The surface covered by the binder combined helices, short stretches of strand and the loops between them, with charged and polar side chains lying beside aromatic and aliphatic ones. It belonged to pyridoxamine 5'-phosphate oxidase from Anaerosporobacter, possibly represented here by a single domain.

Target sequence: MFIKVSEELRKAMNRDDVMKTLTTYNEDGIPHTTTYRSLHINNEGRIEYYDCSRCEPDKQDMLYCMAFHKNVDITVITGEGIQHKITGEVSKALIMGEEFTLARHNMKKYDTESELSAIWIINPQDERINLA

The binder was a 120-residue nanobody, which began as: QVQLQESGGGLVQPGGSLRLSCTASESLSGFNSVGWYRQISGKERELVARITLGGGITDYSDSVKGRFTITRDNTKNTVYLQMNSLKRGDTAVYYCNARVFLPQGSKSIWGQGTQVTVSS

Co-folded model of the target and the binder:
Amino acid sequence: MFIKVSEELRKAMNRDDVMKTLTTYNEDGIPHTTTYRSLHINNEGRIEYYDCSRCEPDKQDMLYCMAFHKNVDITVITGEGIQHKITGEVSKALIMGEEFTLARHNMKKYDTESELSAIWIINPQDERINLA
Amino acid sequence: QVQLQESGGGLVQPGGSLRLSCTASESLSGFNSVGWYRQISGKERELVARITLGGGITDYSDSVKGRFTITRDNTKNTVYLQMNSLKRGDTAVYYCNARVFLPQGSKSIWGQGTQVTVSS
């Protein structure tokens, strides 16, 4: 089960002019924070992002978090200093199938240099809103 | 190459209405969102209204809430902006924008723009 995030977060996640970061944790509990502009809310209310395995080494951290039920953290910061912090459970990585194939096809149509390796799906578990 | 074609701009008196249309050369299902931006002379381009095509979530700038309505017709690959209660401050070039999320960012596709002038 997962929470329904606020309407403010759903709107903010679909913007590309806000900072969107993902923090993962390795086996030793060391955090790694990466900016993923593709972070968004899908039709089911889950968080997705598009991963390129040749771009970053953090795929192993996501696999670890999924396998051992370590939550990840997502931060969205708007221009007025409003900060949405979301704790999420890594649910799955899509590496094949209809959704993956469509996304890969559309991605190649608009960006011939990107290579989709996975669509990561994260179930929101908690949302906090902080003001500056 | 995807093309966005706007129509429906023009001259209208304050308090009047216009409906803008944006037709895509391909299915709307290929985009994560479609919407409208405007550029008031001497200012940066700003969001007016946006609709996500996977969830139907709408987003409006505060200056147009309650007056403008964004809708879509997937069978015609068209997004509409109904603009009611127009004010002189709404005078701008209105641009259709479609957006696709990519692993390292997003790609915007822009129409040519259509002029809306609100003047007596």

All structures were generated by models, and the effects on binding were computed from them rather than measured. Residues are numbered sequentially along each chain, without an antibody numbering scheme. Every change was made in the binder, and each candidate was compared with the parent, the best design up to that point.

The first candidate carried P103L/S106Y in CDR3. The starting design had no reliable binding pose, so neither old residue had assignable contacts. The ranking hardly moved, and the pair was dropped. L103 lay against target Y50, C52, M107, S114 and L116, while Y106 only grazed D16; this largely hydrophobic packing brought no evident advantage.

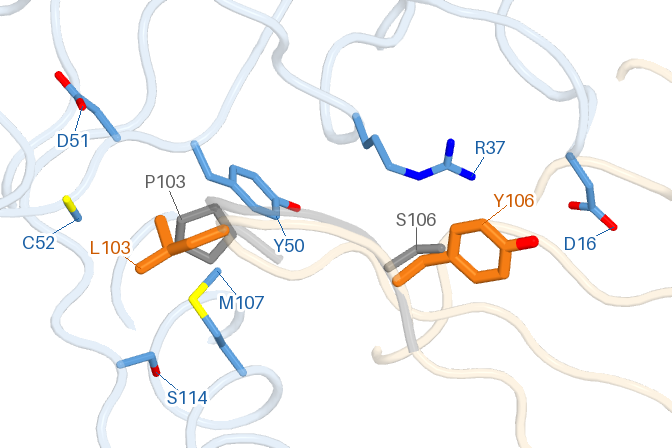
P103L/S106Y near target Y50, C52, M107 and D16, with old side chains in gray, new ones in orange and target residues in blue. Dashes in these pictures mark polar contacts in a single prediction; the text follows the consensus of the predictions, so the two can differ.

V100I lengthened another CDR3 side chain whose contacts were undefined in the starting design. This candidate ranked better and became the parent. I100 packed against N106 on a target helix, suggesting that the extra carbon helped the loop settle there.

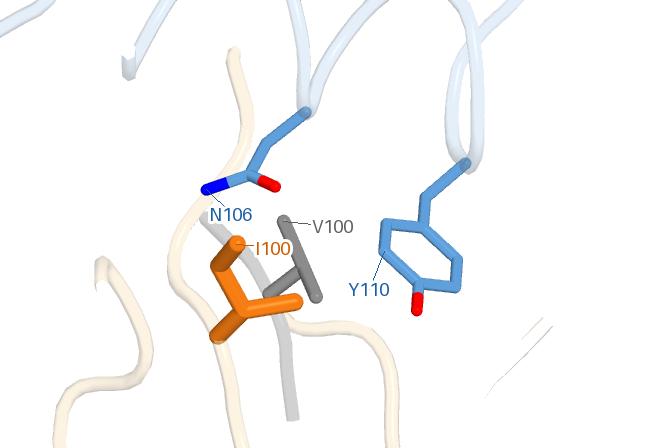
V100I with target N106 and Y110.

G105L replaced a CDR3 glycine that only brushed target R37. The candidate ranked far worse and was discarded. It could not be docked with confidence, perhaps because the loop needed glycine's backbone freedom or had no room for leucine.

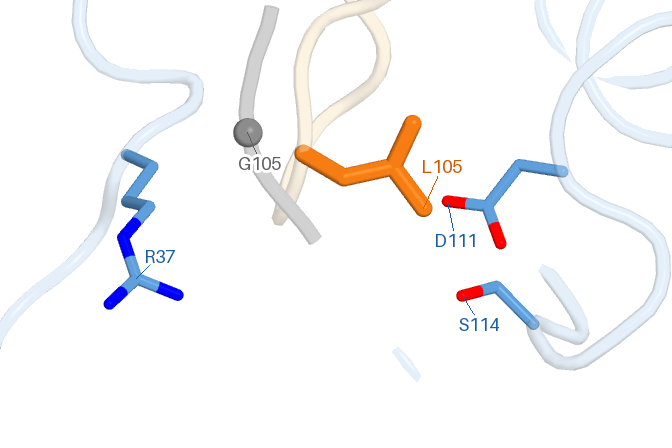
G105L laid onto the parent's pose, with target R37, D111 and S114.

In CDR1, N32T altered a residue in marginal contact with target N14, H40 and I41. It ranked about level with the parent, which was retained. Threonine was similarly peripheral, skimming N14, H40 and N43, so one small polar group apparently served as well as another.

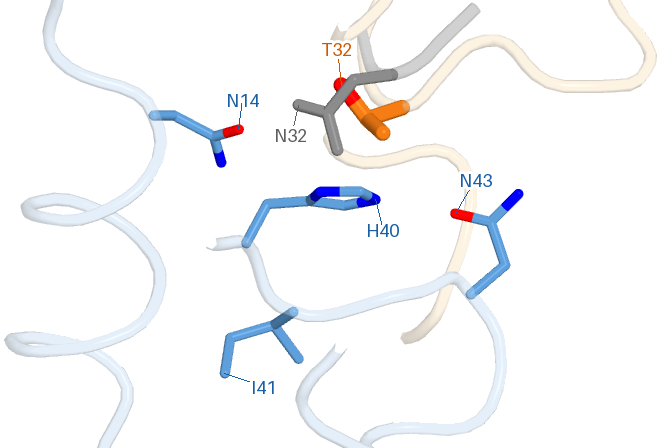
N32T beside target N14, H40, I41 and N43.

The CDR2 change R50Q removed an arginine that rested on target N14. The ranking was essentially unchanged, and arginine stayed. Glutamine made no persistent contact, which implied that the original packing contributed little.

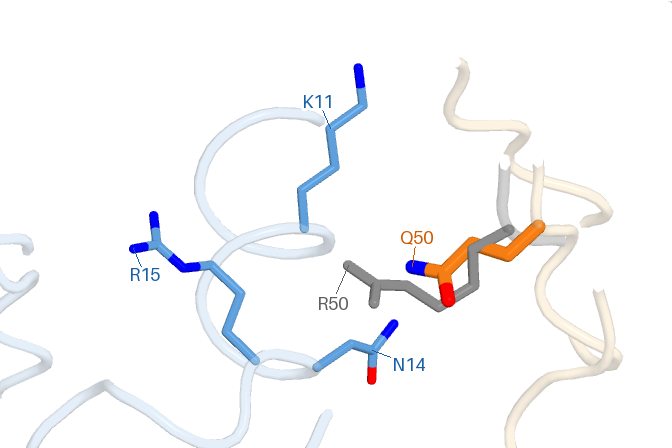
R50Q with target K11, N14 and R15.

P103W put a large aromatic ring in place of the proline, which in this parent lay against target Y50, C52, M107 and S114. The candidate ranked neither better nor worse and was set aside. Tryptophan kept C52 and S114, and binder R99 gained packing on target N14. Meanwhile, binder V2 and I109 lost contact with target Y110, and binder I57 with target E7. The added bulk seemed to rearrange the interface without net benefit.

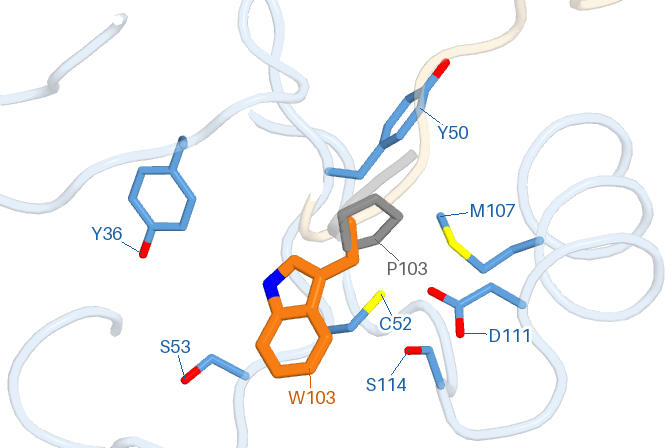
P103W among target Y50, C52, M107 and S114.

F101G removed the CDR3 ring that packed against target N14 and H40. The result ranked far worse, and phenylalanine was kept. No dependable pose remained, consistent with the loss of an anchor, although glycine might also have loosened the loop.

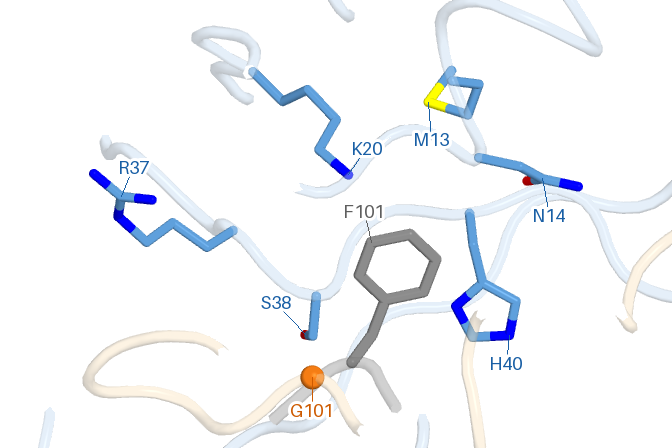
F101G with target N14, R37, S38 and H40.

I100P/S108H changed the isoleucine on target N106 together with a CDR3 serine that had no lasting contact. This pair ranked far below the parent and was abandoned. The model found no convincing pose. Proline may have distorted the loop, but neither change was tested alone.

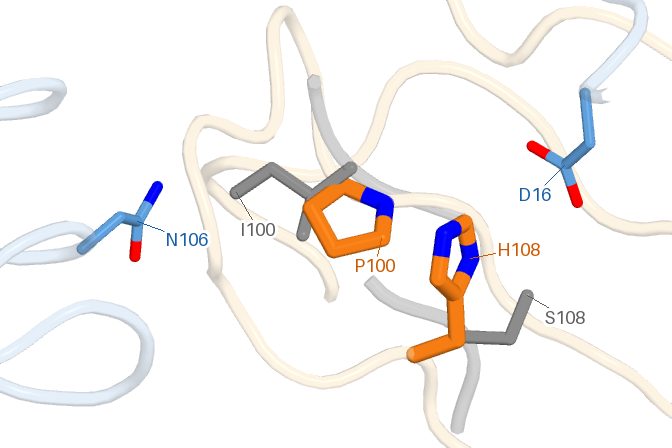
I100P/S108H laid onto the parent's pose, with target D16 and N106.

The next candidate was G54S/Q104R. In CDR2, G54 lightly touched target N43, and in CDR3, Q104 hydrogen-bonded through its backbone to target R37. The combination ranked far better, and both changes were carried forward. S54 formed hydrogen bonds to the target backbone at I41, N42 and N43, and through its own backbone to R10. R104 packed on target D111 and E113, with a backbone hydrogen bond to the former and a salt bridge to the latter. Elsewhere, binder framework residue Y37 hydrogen-bonded to target D16, and binder F101 reached target M13. A hydroxyl beside exposed backbone and a positive charge beside an acidic loop were both plausible gains, but their shares could not be separated.

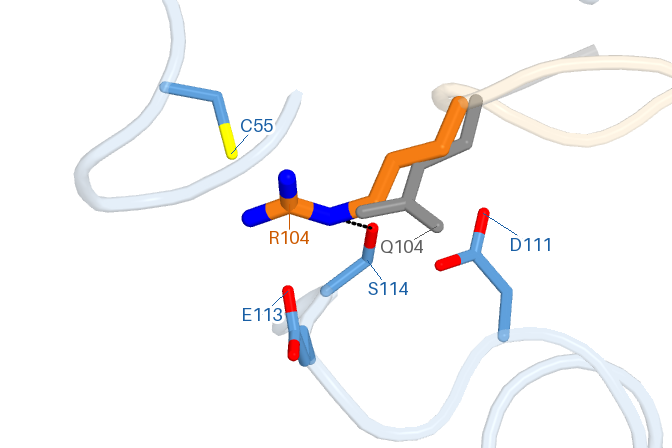
Q104R, one of the two changes, with target C55, D111, E113 and S114.

S106E introduced an acid at a CDR3 position with no regular partner on the target. It ranked better, giving a new parent. E106 packed against target R37 and formed a salt bridge with it, the likeliest source of the gain. Binder N32 also gained a hydrogen bond to target N14, and binder T52 packed on the same residue. Binder S54 gave up its bonds to target R10, I41 and N42 while adding one to the N43 side chain.

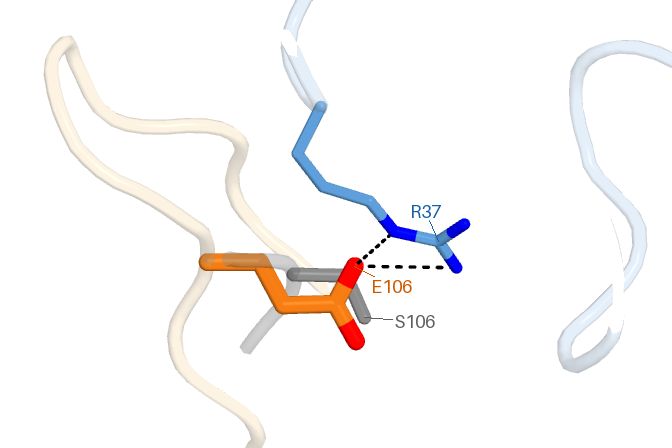
S106E with target R37.

N32Y/K107F introduced aromatic rings in CDR1 and CDR3, where N32 hydrogen-bonded to target N14 and K107 lay on target Y110. The candidate ranked far worse and was not kept. F107 still packed on Y110, but Y32 replaced the hydrogen bond with packing on N14 and H40. Binder T52 lost target N14, and binder S54 lost its bond to the N43 backbone. New contacts to target N14 from binder S33 and R99 evidently did not compensate.

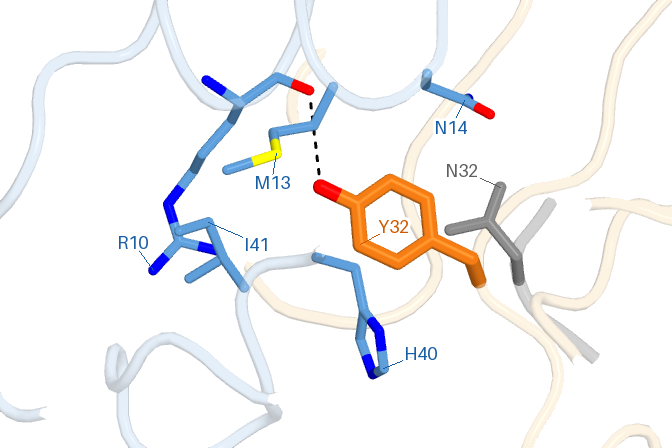
N32Y, one of the two changes, with target R10, M13, N14, H40 and I41.

N32Y was then made alone, again replacing the asparagine bonded to target N14. It too ranked far worse and was rejected. Tyrosine merely grazed target N14 and R37, and binder P103 lost its packing on target Y50. Since threonine had been tolerated in an earlier parent, the ring was probably too large for this site, with the lost hydrogen bond perhaps adding to the cost.

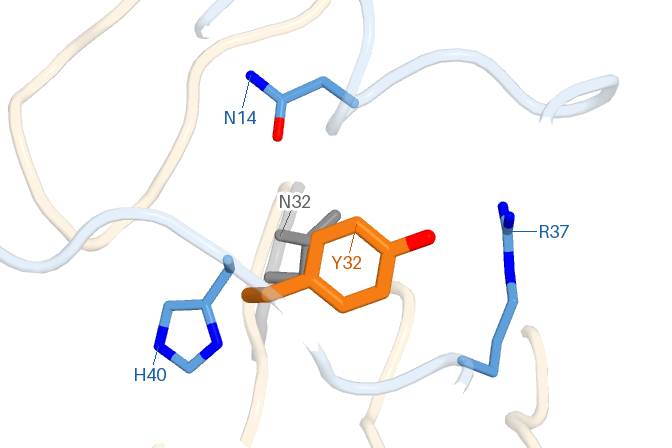
N32Y with target N14, R37 and H40.

K107F alone exchanged the lysine lying on target Y110. Its rank was indistinguishable from the parent's, so lysine remained. Phenylalanine made the same contact, suggesting that either a ring or lysine's hydrocarbon stem sufficed, and that N32Y accounted for the pair's decline.

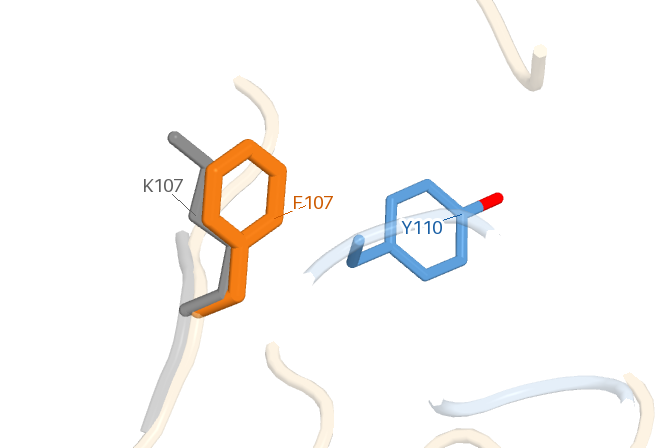
K107F against target Y110.

I57H/S108D combined a change to the CDR2 isoleucine packed on target R10 with another at S108, which still lacked a steady contact. The candidate ranked worse, leaving the parent in place. H57 retained the packing and hydrogen-bonded to target E7 and R10, while D108 found no partner. Binder T52 and R99 lost contacts with target N14, and binder E106 no longer packed on target R37.

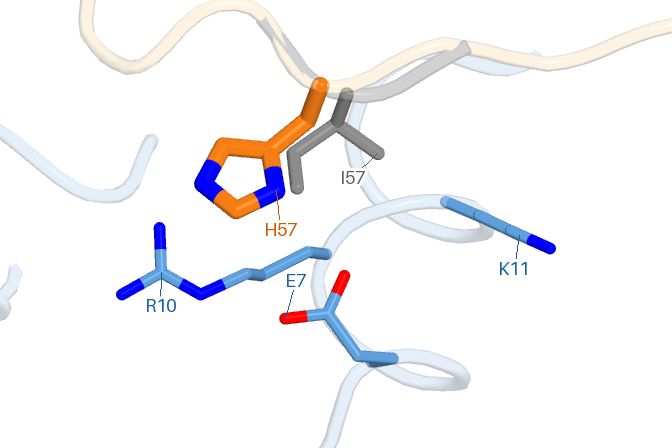
I57H, one of the two changes, with target E7, R10 and K11.

S108D by itself altered only the unengaged serine. It ranked much as the parent did and was not adopted. Aspartate also stayed clear of the target, and the same contacts with N14 and R37 disappeared. Those losses therefore did not explain the preceding decline, which pointed instead to I57H. Histidine's hydrogen bonds may not have repaid the cost of shedding water from a polar ring.

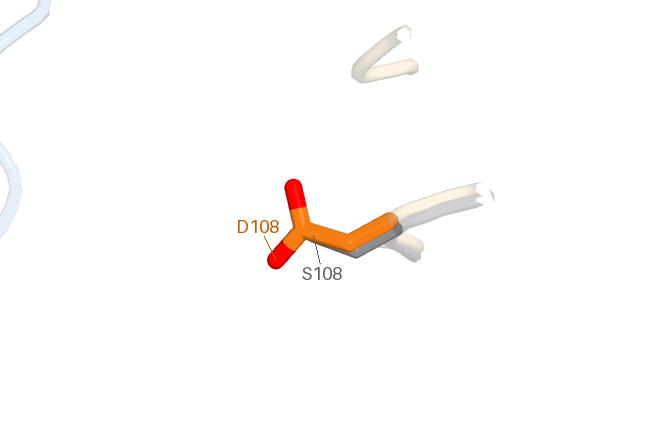
S108D, with no target residue close enough to be drawn.

P103R placed a charge where proline now packed on target Y50, C52, M107 and L116. The ranking became far worse, and proline was retained. Arginine kept only C52 and added a hydrogen bond between its backbone and that of target R37. Binder I57 gained target E7, but binder N32, I100 and F101 lost their contacts with target N14, Y110 and Y50, respectively. As leucine and tryptophan had been tolerated earlier, charge in a mostly nonpolar pocket was a likelier problem than size.

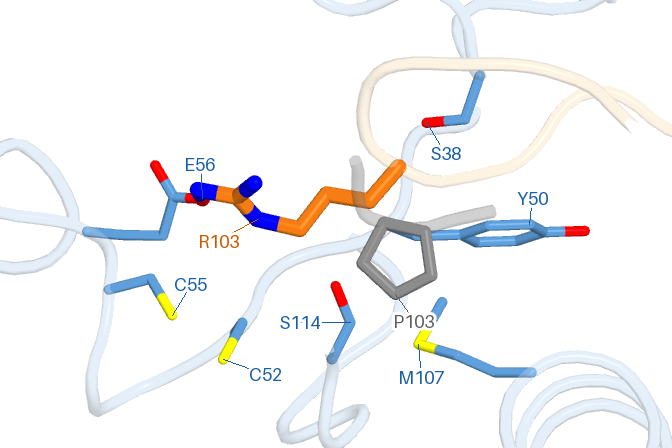
P103R with target Y50, C52, C55 and M107.

F101S substituted a small polar residue for the ring, which now lay on target R37, S38, H40 and Y50. This candidate ranked far worse and was discarded. Serine reached only S38 and H40. Binder N32 and T52 lost target N14, and binder P103 lost target L116, despite new contacts from binder S33, S54 and I57. Together with the glycine result, this suggested that the site needed a large side chain to fill it.

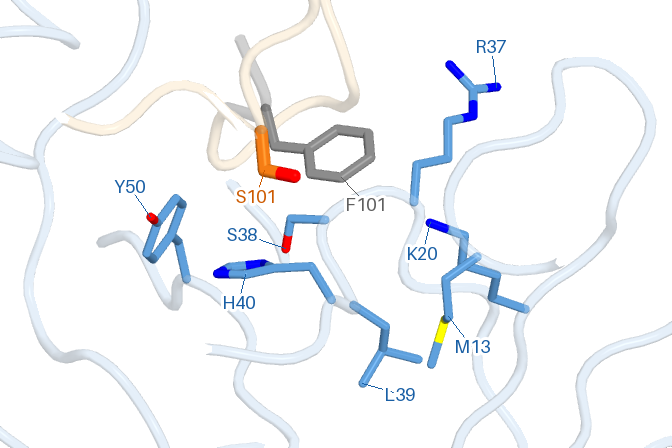
F101S among target R37, S38, H40 and Y50.

The best design overall carried G54S/V100I/Q104R/S106E. It ranked far better than the starting design and had a confidently predicted interface.

Final sequence: QVQLQESGGGLVQPGGSLRLSCTASESLSGFNSVGWYRQISGKERELVARITLSGGITDYSDSVKGRFTITRDNTKNTVYLQMNSLKRGDTAVYYCNARIFLPRGEKSIWGQGTQVTVSS

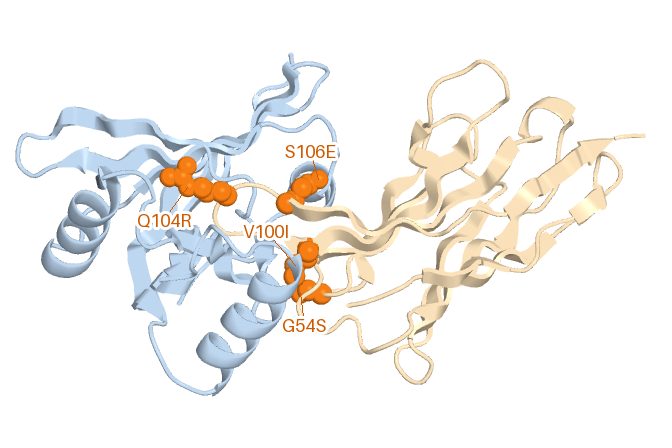
The final complex, with the target in pale blue, the binder in pale orange and the side chains that differ from the start as orange spheres.

The predictions favored a hydrophobic CDR3 core. This meant phenylalanine at binder position 101, against target R37, S38, H40 and Y50; isoleucine at 100, against target N106 and Y110; and an uncharged residue at 103, in the pocket of target Y50, C52, M107 and L116. Target Y110 also supported binder Q1, F31, K107 and I109.

Around that core, the models favored an acid at binder 106 to pair with target R37, a small polar residue at 32 near target N14, and isoleucine at 57 on target R10. Serine at 54 and arginine at 104 were supported only as a pair. In the final model, the serine bonded to target N43, while the arginine lay on target C52, C55 and S114 and bonded to the R54 backbone, without its earlier salt bridge. The changes to avoid for predicted binding were shrinking binder F101, replacing G105 with a bulky residue, and placing arginine at 103, tyrosine at 32 or, less certainly, histidine at 57 and proline at 100.